# Changes to an antibody Fv against a ferric uptake regulation protein

The starting design was an antibody Fv that sat over a loop of the ferric uptake regulation protein from Litorivicinus lipolyticus and reached onto nearby helices. All structures and binding outcomes here were computed, and none was checked by experiment.

Target: MGKSEHSRIASLYRLRETLRQAEQNSGMSDWPLAEKVVYAIVGHAQHEGALLSVAEVESHVLLGDFSRATIYRALDGLKVRGAIKSTIDPDDGRVHRLSLAD

Starting design: VH: QVQLQQSRAELARPGASVKMSCKASGYTFTDYSMQWVKQRPGQALEWIGYIIPENGSTKNNQKFKDKATLTADKSSSTAYMQLSSLTSDDSAVYYCARMTETEDYWGQGTTLTVSS VL: DIVLTQSPAILSVTPGDSVSLSCRASQSVGRKLHWYQQRSHESPRLLITYGSNSVSGIPSRFSGNGSGTDFTLNINSVETEDFGMYFCQQNYSSNWTFGGGTKLEIK

In silico complex, binder last:
Amino acid sequence: MGKSEHSRIASLYRLRETLRQAEQNSGMSDWPLAEKVVYAIVGHAQHEGALLSVAEVESHVLLGDFSRATIYRALDGLKVRGAIKSTIDPDDGRVHRLSLAD
Amino acid sequence: QVQLQQSRAELARPGASVKMSCKASGYTFTDYSMQWVKQRPGQALEWIGYIIPENGSTKNNQKFKDKATLTADKSSSTAYMQLSSLTSDDSAVYYCARMTETEDYWGQGTTLTVSS
Amino acid sequence: DIVLTQSPAILSVTPGDSVSLSCRASQSVGRKLHWYQQRSHESPRLLITYGSNSVSGIPSRFSGNGSGTDFTLNINSVETEDFGMYFCQQNYSSNWTFGGGTKLEIK
Repeated sequence: MGKSEHSRIASLYRLRETLRQAEQNSGMSDWPLAEKVVYAIVGHAQHEGALLSVAEVESHVLLGDFSRATIYRALDGLKVRGAIKSTIDPDDGRVHRLSLAD
Repeated sequence: QVQLQQSRAELARPGASVKMSCKASGYTFTDYSMQWVKQRPGQALEWIGYIIPENGSTKNNQKFKDKATLTADKSSSTAYMQLSSLTSDDSAVYYCARMTETEDYWGQGTTLTVSS
Repeated sequence: DIVLTQSPAILSVTPGDSVSLSCRASQSVGRKLHWYQQRSHESPRLLITYGSNSVSGIPSRFSGNGSGTDFTLNINSVETEDFGMYFCQQNYSSNWTFGGGTKLEIK
């Protein structure tokens, strides 16, 4: 069964409802949007066995609509709330890796 | 806004020790390493080492391992460098810097003059 | 230690000229080579990271290229505020080093 324009719009609506519920269940519905997206990016990468650098997060496709300044404010906000932490990369002293805080 | 404010110029005699400071503001101090760099008048920059304020671990240029001691105080967001057994070769400007993949922030420098 | 050799030591130019500054490493540093500007009586200012990556707030007339052992900083149409010292720096080895510098001065 092929997709119609109506069917695609209905699917987008359902995805937004699911996302809102997931954010509410995680206690993050009041977070700025950029913080929600950054947190999800860091957490997903970590679940897949990777610690993204600050630069890798900044260039992530899901953050393409945000300015660099907004992304860095989101990183700082998440660190202030204790949601993420950073560590120095053992192979490059300029690189700081991001993970969820315990 | 990230700022690194360094302590005042120092005048010291040979054989003495000095401890200079670098106070960080505008970011979470424990999330980044702090670099220290030496520059003698008219000369190139020399990397001294860095400290990781979260756990106090350091990495030093071999040349400075017995000269410079790096410490940090998390409660005041301040990094310190102590220089011991001073000689005239230690007369220089000393910088602290936060260096990342994409940007740096540098302190204004602390001038040390060692004279007899 | 990895020695970074910069050339020329002094480069005298007129505002509006385009110039290239060289940094040569004694062994490969991959892309872990960074460029700094230092004006008289100022702290160093990062211009280029990892050989060629732009830095926020740096005018687009500054660009870098190279990898391994040979690196170049390009300044397209030098402006009066560009005069000063330029240093390269590597963080490939555990002992980070700077080059000796190139002085860019007005002709």

Binder residues are marked HC (heavy chain) or LC (light chain), and unmarked residues belong to the target. Numbering runs sequentially along each chain and follows no antibody scheme.

The interface centred on the target's R94. It formed a salt bridge with HC D104, lay against HC M99, and hydrogen-bonded to LC H34, LC Y36 and LC Q89. The light chain also held D92 in the same loop, while CDR-H3 reached A55, R68 and Y72 and CDR-H1 met K79. Each mutant was made from and compared with the best design so far, called the reference.

## LC S94→K

On this prediction, LC S94→K made binding no different, and it was not kept. Neither serine nor lysine at this CDR-L3 position stayed in contact with the target. Elsewhere, the HC T102 hydrogen bond to R68 and the LC K32 salt bridge to D92 disappeared without evident cost.

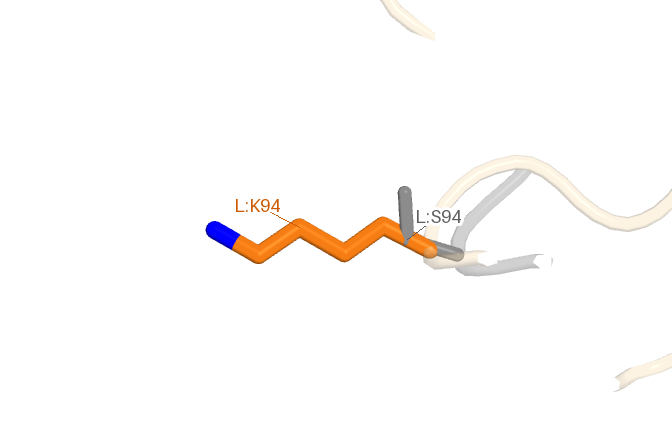
LC S94→K is shown with no target residue near enough to draw; close-ups colour the old side chain gray, the new one orange and target residues blue. In every panel, a dashed line is a polar contact in that particular model; a bond that most other predictions lack is treated as absent in the text.

## HC I52→L

Following HC I52→L, the target was predicted to be bound about as well as by the reference, which stayed in place. Isoleucine in CDR-H2 rested against I88, and leucine kept that contact while adding T87. Either aliphatic shape seemed to suit this patch.

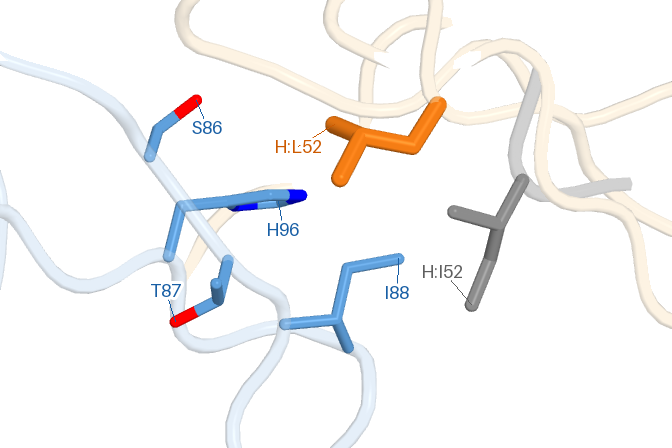
HC I52→L is shown with target S86, T87, I88 and H96.

## LC S54→R

When LC S54→R was introduced, predicted binding improved, and the mutant became the reference. The CDR-L2 serine had no lasting target contact, and arginine only grazed R68, so direct contact hardly explained the gain.

Across the interface, HC S33 gained packing and a hydrogen bond to the G93 backbone, and the HC D31 backbone switched its bond from S86 to H96. Hydrogen bonds from HC Y32 to K79 and HC T102 to R68 were lost. The benefit may have come from this wider rearrangement.

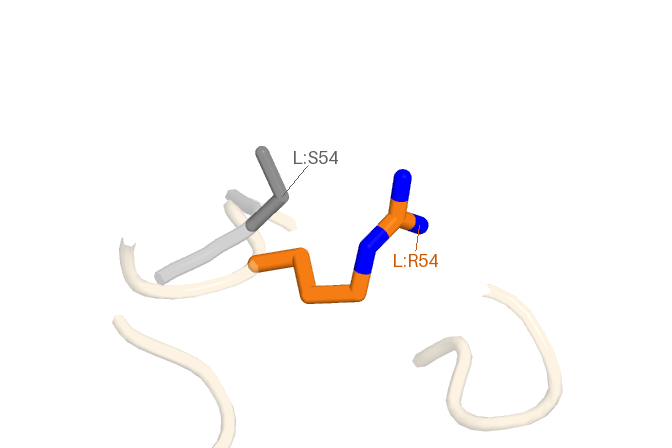
LC S54→R is shown with the old binder laid onto the new pose and no target residue near enough to draw.

## LC Y50→F

As modelled, LC Y50→F left binding about the same and was not kept. In the reference, this CDR-L2 tyrosine lay against A55, and phenylalanine did likewise. The ring apparently sufficed without its hydroxyl.

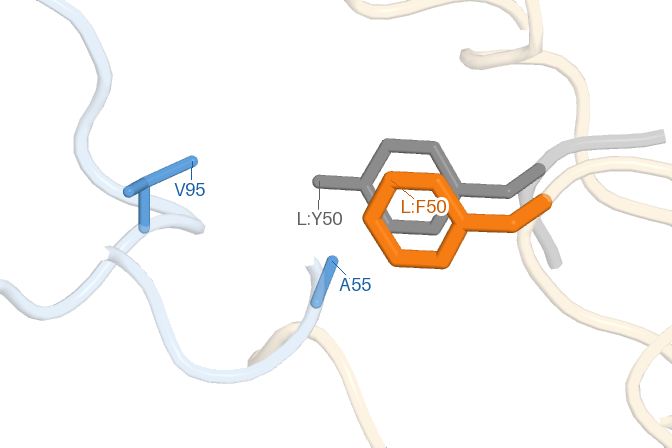
LC Y50→F is shown with target A55 and V95.

## HC Y32→N

After HC Y32→N, the target was predicted to be bound less well than by the reference, and the change was dropped. Asparagine still met H96, as the CDR-H1 tyrosine had, but a small amide probably offered the histidine a poorer surface than an aromatic ring. LC N53 also lost its hydrogen bond and packing with R68.

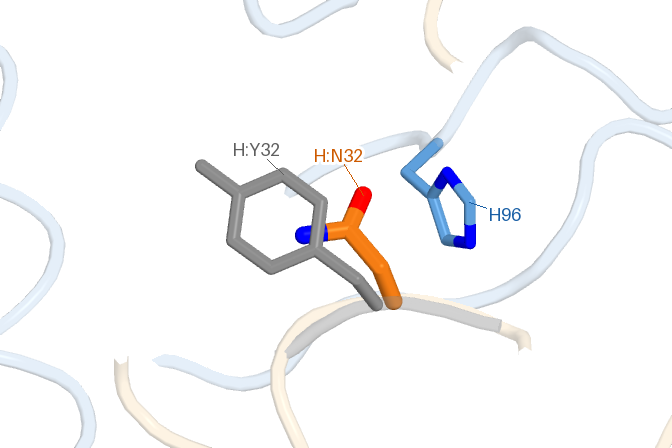
HC Y32→N is shown with target H96, the old binder laid onto the new pose.

## HC Y32→I/HC T100→Y

When HC Y32→I/HC T100→Y was introduced, predicted binding declined sharply, and neither change was kept. Isoleucine only brushed H96. In CDR-H3, the new tyrosine lay against V54 and H96 but lacked the backbone hydrogen bond that threonine had made to R94.

The pose shifted, and although HC E103 gained a salt bridge with R68, HC S33 and HC Y50 lost their bonds to G93. The bulky tyrosine may have displaced the target loop, but the effects of the two changes could not be separated.

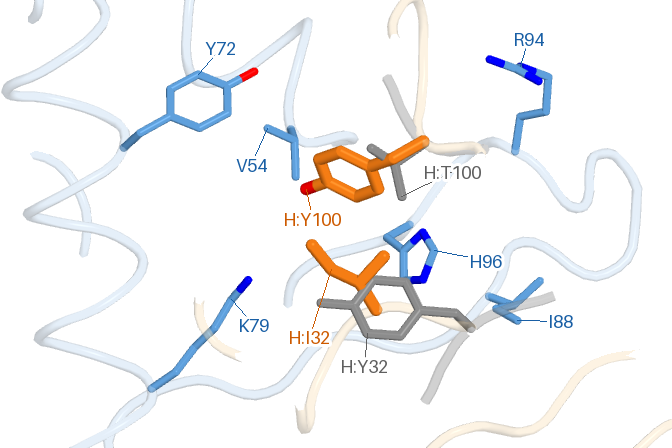
HC Y32→I/HC T100→Y is shown with target V54, Y72, K79, I88, R94 and H96.

## HC E101→P

On this prediction, HC E101→P made binding much weaker, and it was discarded. The CDR-H3 glutamate had hydrogen-bonded to the backbone of V54 and A55, while its own backbone paired with that of R94. Proline, which has neither a carboxylate nor a backbone NH, merely rested against R94 and V95. The pose moved, and new CDR-H1 bonds to K79 and S86 evidently did not compensate.

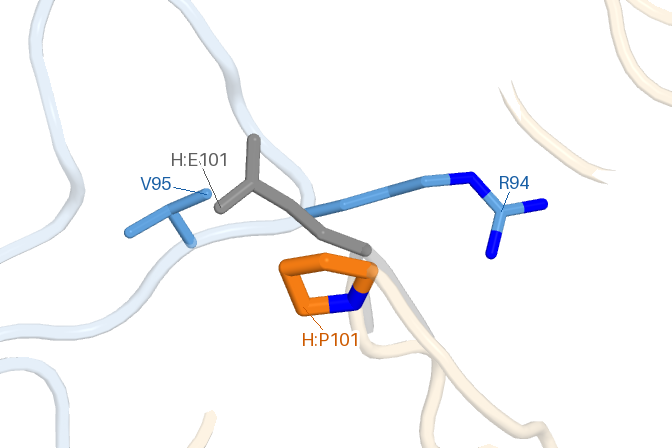
HC E101→P is shown with target R94 and V95, the old binder laid onto the new pose.

## HC I52→T/HC K59→E

Following HC I52→T/HC K59→E, the target was predicted to be bound less well, so the reference stood. In CDR-H2, the smaller, more polar threonine scarcely reached I88. Glutamate lost the lysine's faint contact with P90 and D91, and the pose shifted. Reduced hydrophobic contact and repulsion from the acidic loop were both plausible causes, but neither was isolated.

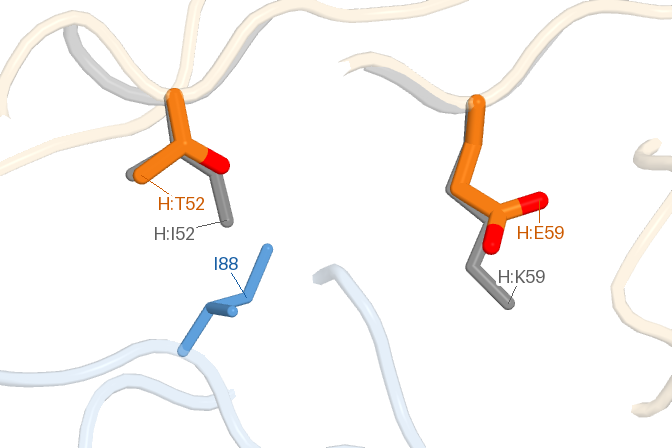
HC I52→T/HC K59→E is shown with target I88, the old binder laid onto the new pose.

## HC M99→W

When HC M99→W was introduced, predicted binding held steady, and methionine was retained. Both side chains lay against R94 from this CDR-H3 position. The mutant lost the HC D104 salt bridge to R94 and the LC N53 contacts with R68. A broad indole face against the arginine may have offset those losses.

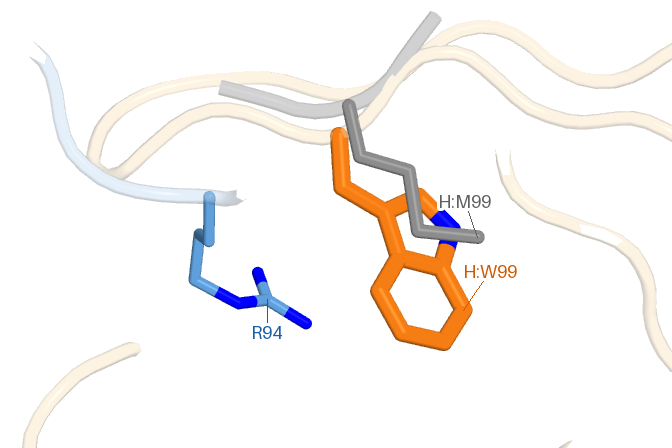
HC M99→W is shown with target R94.

## HC S33→D

In the model, HC S33→D made binding much weaker, and it was rejected. The CDR-H1 serine had fitted against G93 and hydrogen-bonded to its backbone, whereas aspartate only skimmed I88 and G93. Bonds from HC D31 to H96, HC Y50 to G93 and HC E101 to A55 also went. A carboxylate was probably ill suited to such a close approach to a loop carrying D89, D91 and D92.

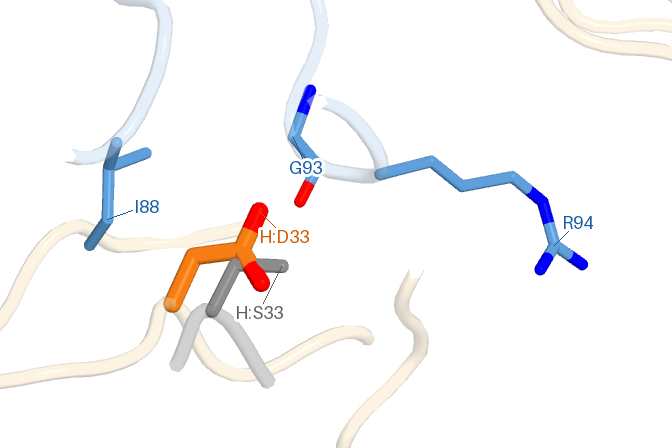
HC S33→D is shown with target I88, G93 and R94.

## HC D31→N

After HC D31→N, the target was predicted to be bound as well as by the reference, and aspartate stayed. Both residues bonded to H96 through their backbone, which probably explained why this CDR-H1 charge was dispensable.

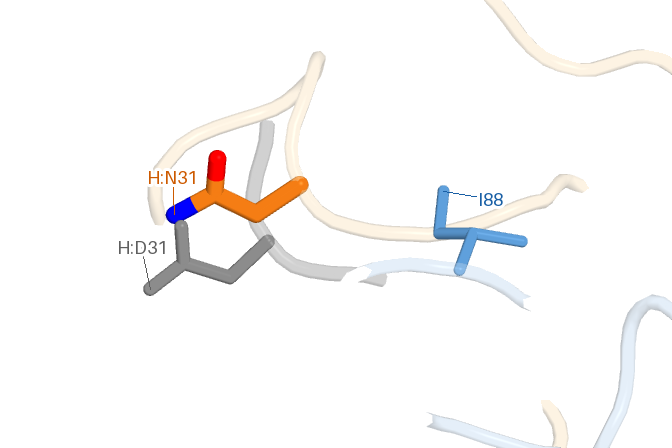
HC D31→N is shown with target I88.

## HC D104→W

With HC D104→W introduced, predicted binding fell steeply, and the change was dropped. The CDR-H3 aspartate's salt bridge with R94 gave way to a glancing contact. HC T100 also lost its bond to R94, HC E101 its bond to V54, and HC T102 its contact with Y72. Since HC M99→W had lost the same salt bridge without penalty, the wider disturbance of CDR-H3 probably mattered along with the charge.

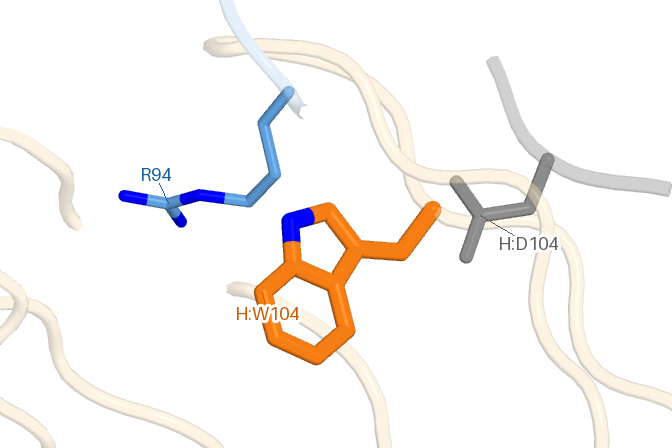
HC D104→W is shown with target R94.

## HC D104→T/LC Q89→A

On this prediction, HC D104→T/LC Q89→A made binding far weaker, and neither change was kept. R94 lost both its salt bridge from CDR-H3 and its hydrogen bond from the CDR-L3 glutamine, and neither replacement stayed in touch with the target. The pose shifted, with R94 leaving HC M99 and bonding to the backbone of LC N91 and LC S93. Together, the changes appeared to dismantle the arginine's polar pocket.

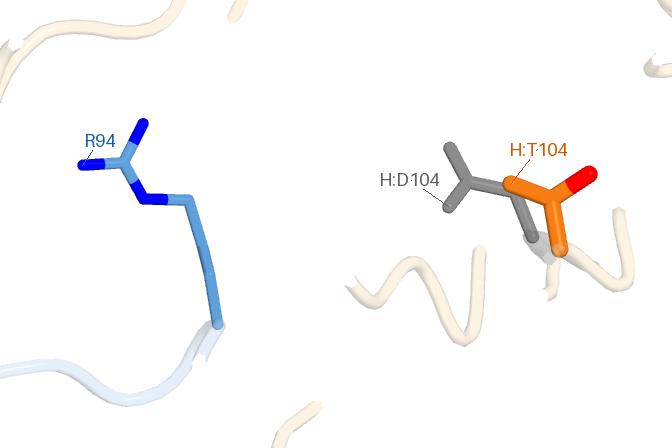
HC D104→T is shown with target R94.

## HC E101→D

Following HC E101→D, the target was predicted to be bound less well than by the reference, and glutamate stayed. Aspartate preserved the backbone pairing with R94 and the contact with V95, but lost the hydrogen bonds to V54 and A55. It carried the same charge on a chain one methylene shorter, which suggested that reach mattered here.

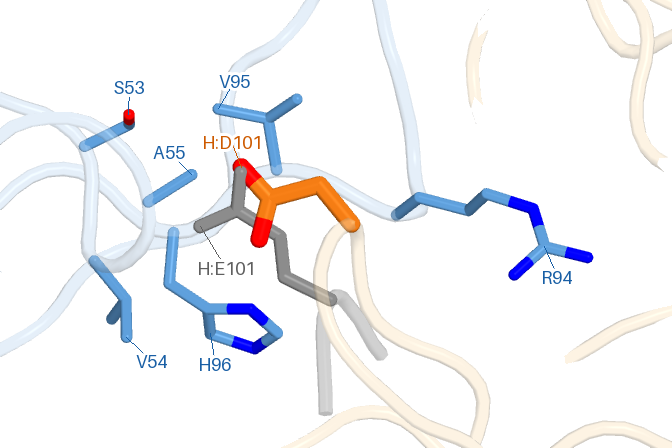
HC E101→D is shown with target S53, V54, A55, R94, V95 and H96.

## HC T100→S/HC T102→R

When HC T100→S/HC T102→R was introduced, predicted binding improved, and this CDR-H3 mutant became the reference. HC S100 kept the backbone bond to R94. Where HC T102 had met only Y72, arginine lay along V54 and Y72 and formed a salt bridge with D76, despite the like charge of K79 nearby. Its length and charge offered a likely explanation, although neither change was tested alone.

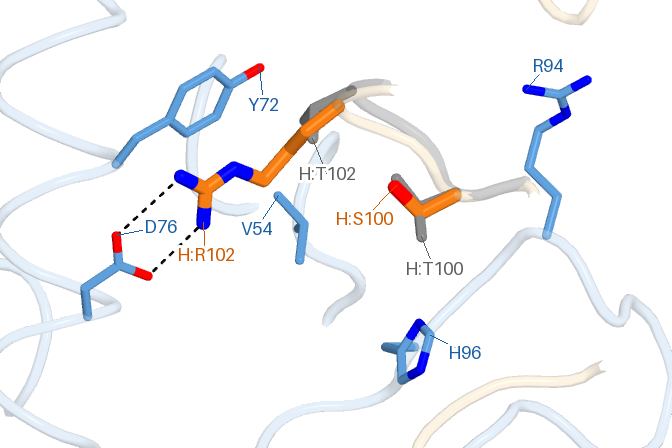
HC T100→S/HC T102→R is shown with target V54, Y72, D76, R94 and H96.

## HC D31→H/HC S100→L

As computed, HC D31→H/HC S100→L made binding much weaker, and the pair was discarded. Histidine lay against K79, and its backbone bonded to S86 in place of H96. Leucine retained the backbone bond to R94, but the pose shifted and HC S33 and HC Y50 lost their bonds to G93. This echoed the mutant containing HC Y100 and suggested limited room there, though both mutants also altered CDR-H1.

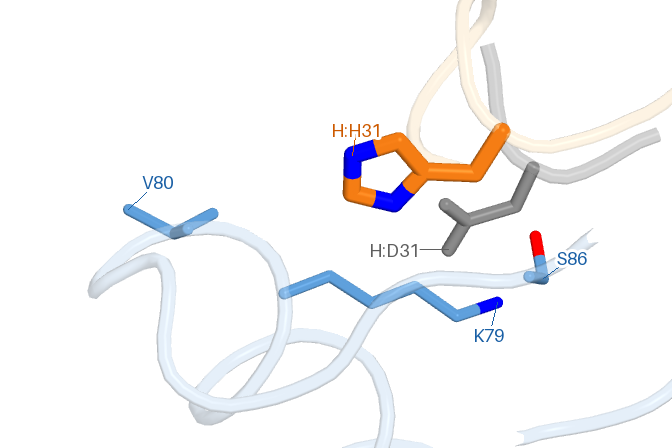
HC D31→H is shown with target K79, V80 and S86, the old binder laid onto the new pose.

## LC S94→K

After LC S94→K was made in the updated reference, the target was predicted to be bound about equally well, and serine stayed. As before, neither side chain held a contact with the target.

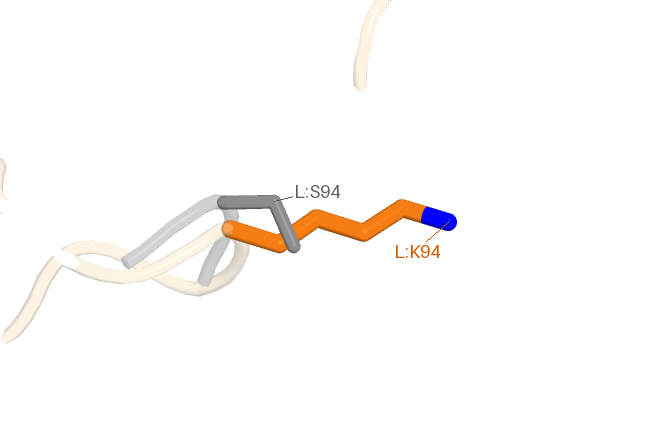
LC S94→K is shown with no target residue near enough to draw.

## The final design and what the predictions favored

The best design carried LC S54→R/HC T100→S/HC T102→R. It was predicted to bind far better than the starting design, with a confidently modelled interface.

Final design: VH: QVQLQQSRAELARPGASVKMSCKASGYTFTDYSMQWVKQRPGQALEWIGYIIPENGSTKNNQKFKDKATLTADKSSSTAYMQLSSLTSDDSAVYYCARMSEREDYWGQGTTLTVSS VL: DIVLTQSPAILSVTPGDSVSLSCRASQSVGRKLHWYQQRSHESPRLLITYGSNRVSGIPSRFSGNGSGTDFTLNINSVETEDFGMYFCQQNYSSNWTFGGGTKLEIK

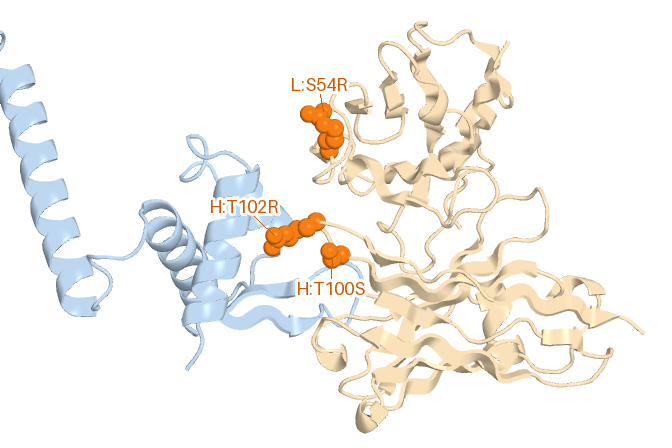
The final complex is shown with the target pale blue, the binder pale orange and the side chains that differ from the start as orange spheres.

The predictions favored a polar pocket around R94, with a carboxylate at HC 104, hydrogen bonds from LC Y36 and LC Q89, and methionine or tryptophan at HC 99. The rest of that loop suited a small, neutral HC S33 against G93, isoleucine or leucine at HC 52 against I88, and the positive HC K59 and LC K32 opposite D91 and D92.

Beyond the loop, they favored the full reach of HC E101 to the V54 and A55 backbone, an aromatic ring at HC 32 against H96, and arginine at LC 54 near R68. They also favored a small residue at HC 100 together with an arginine at HC 102 that extended to D76.

The predictions argued against acid at HC 33, shortening or proline at HC 101, and stripping R94 of its polar partners. Bulk at HC 100 also looked unfavorable, on the evidence of paired changes alone. New contacts did not rescue mutants that loosened the hold on G93 and R94 as the pose shifted.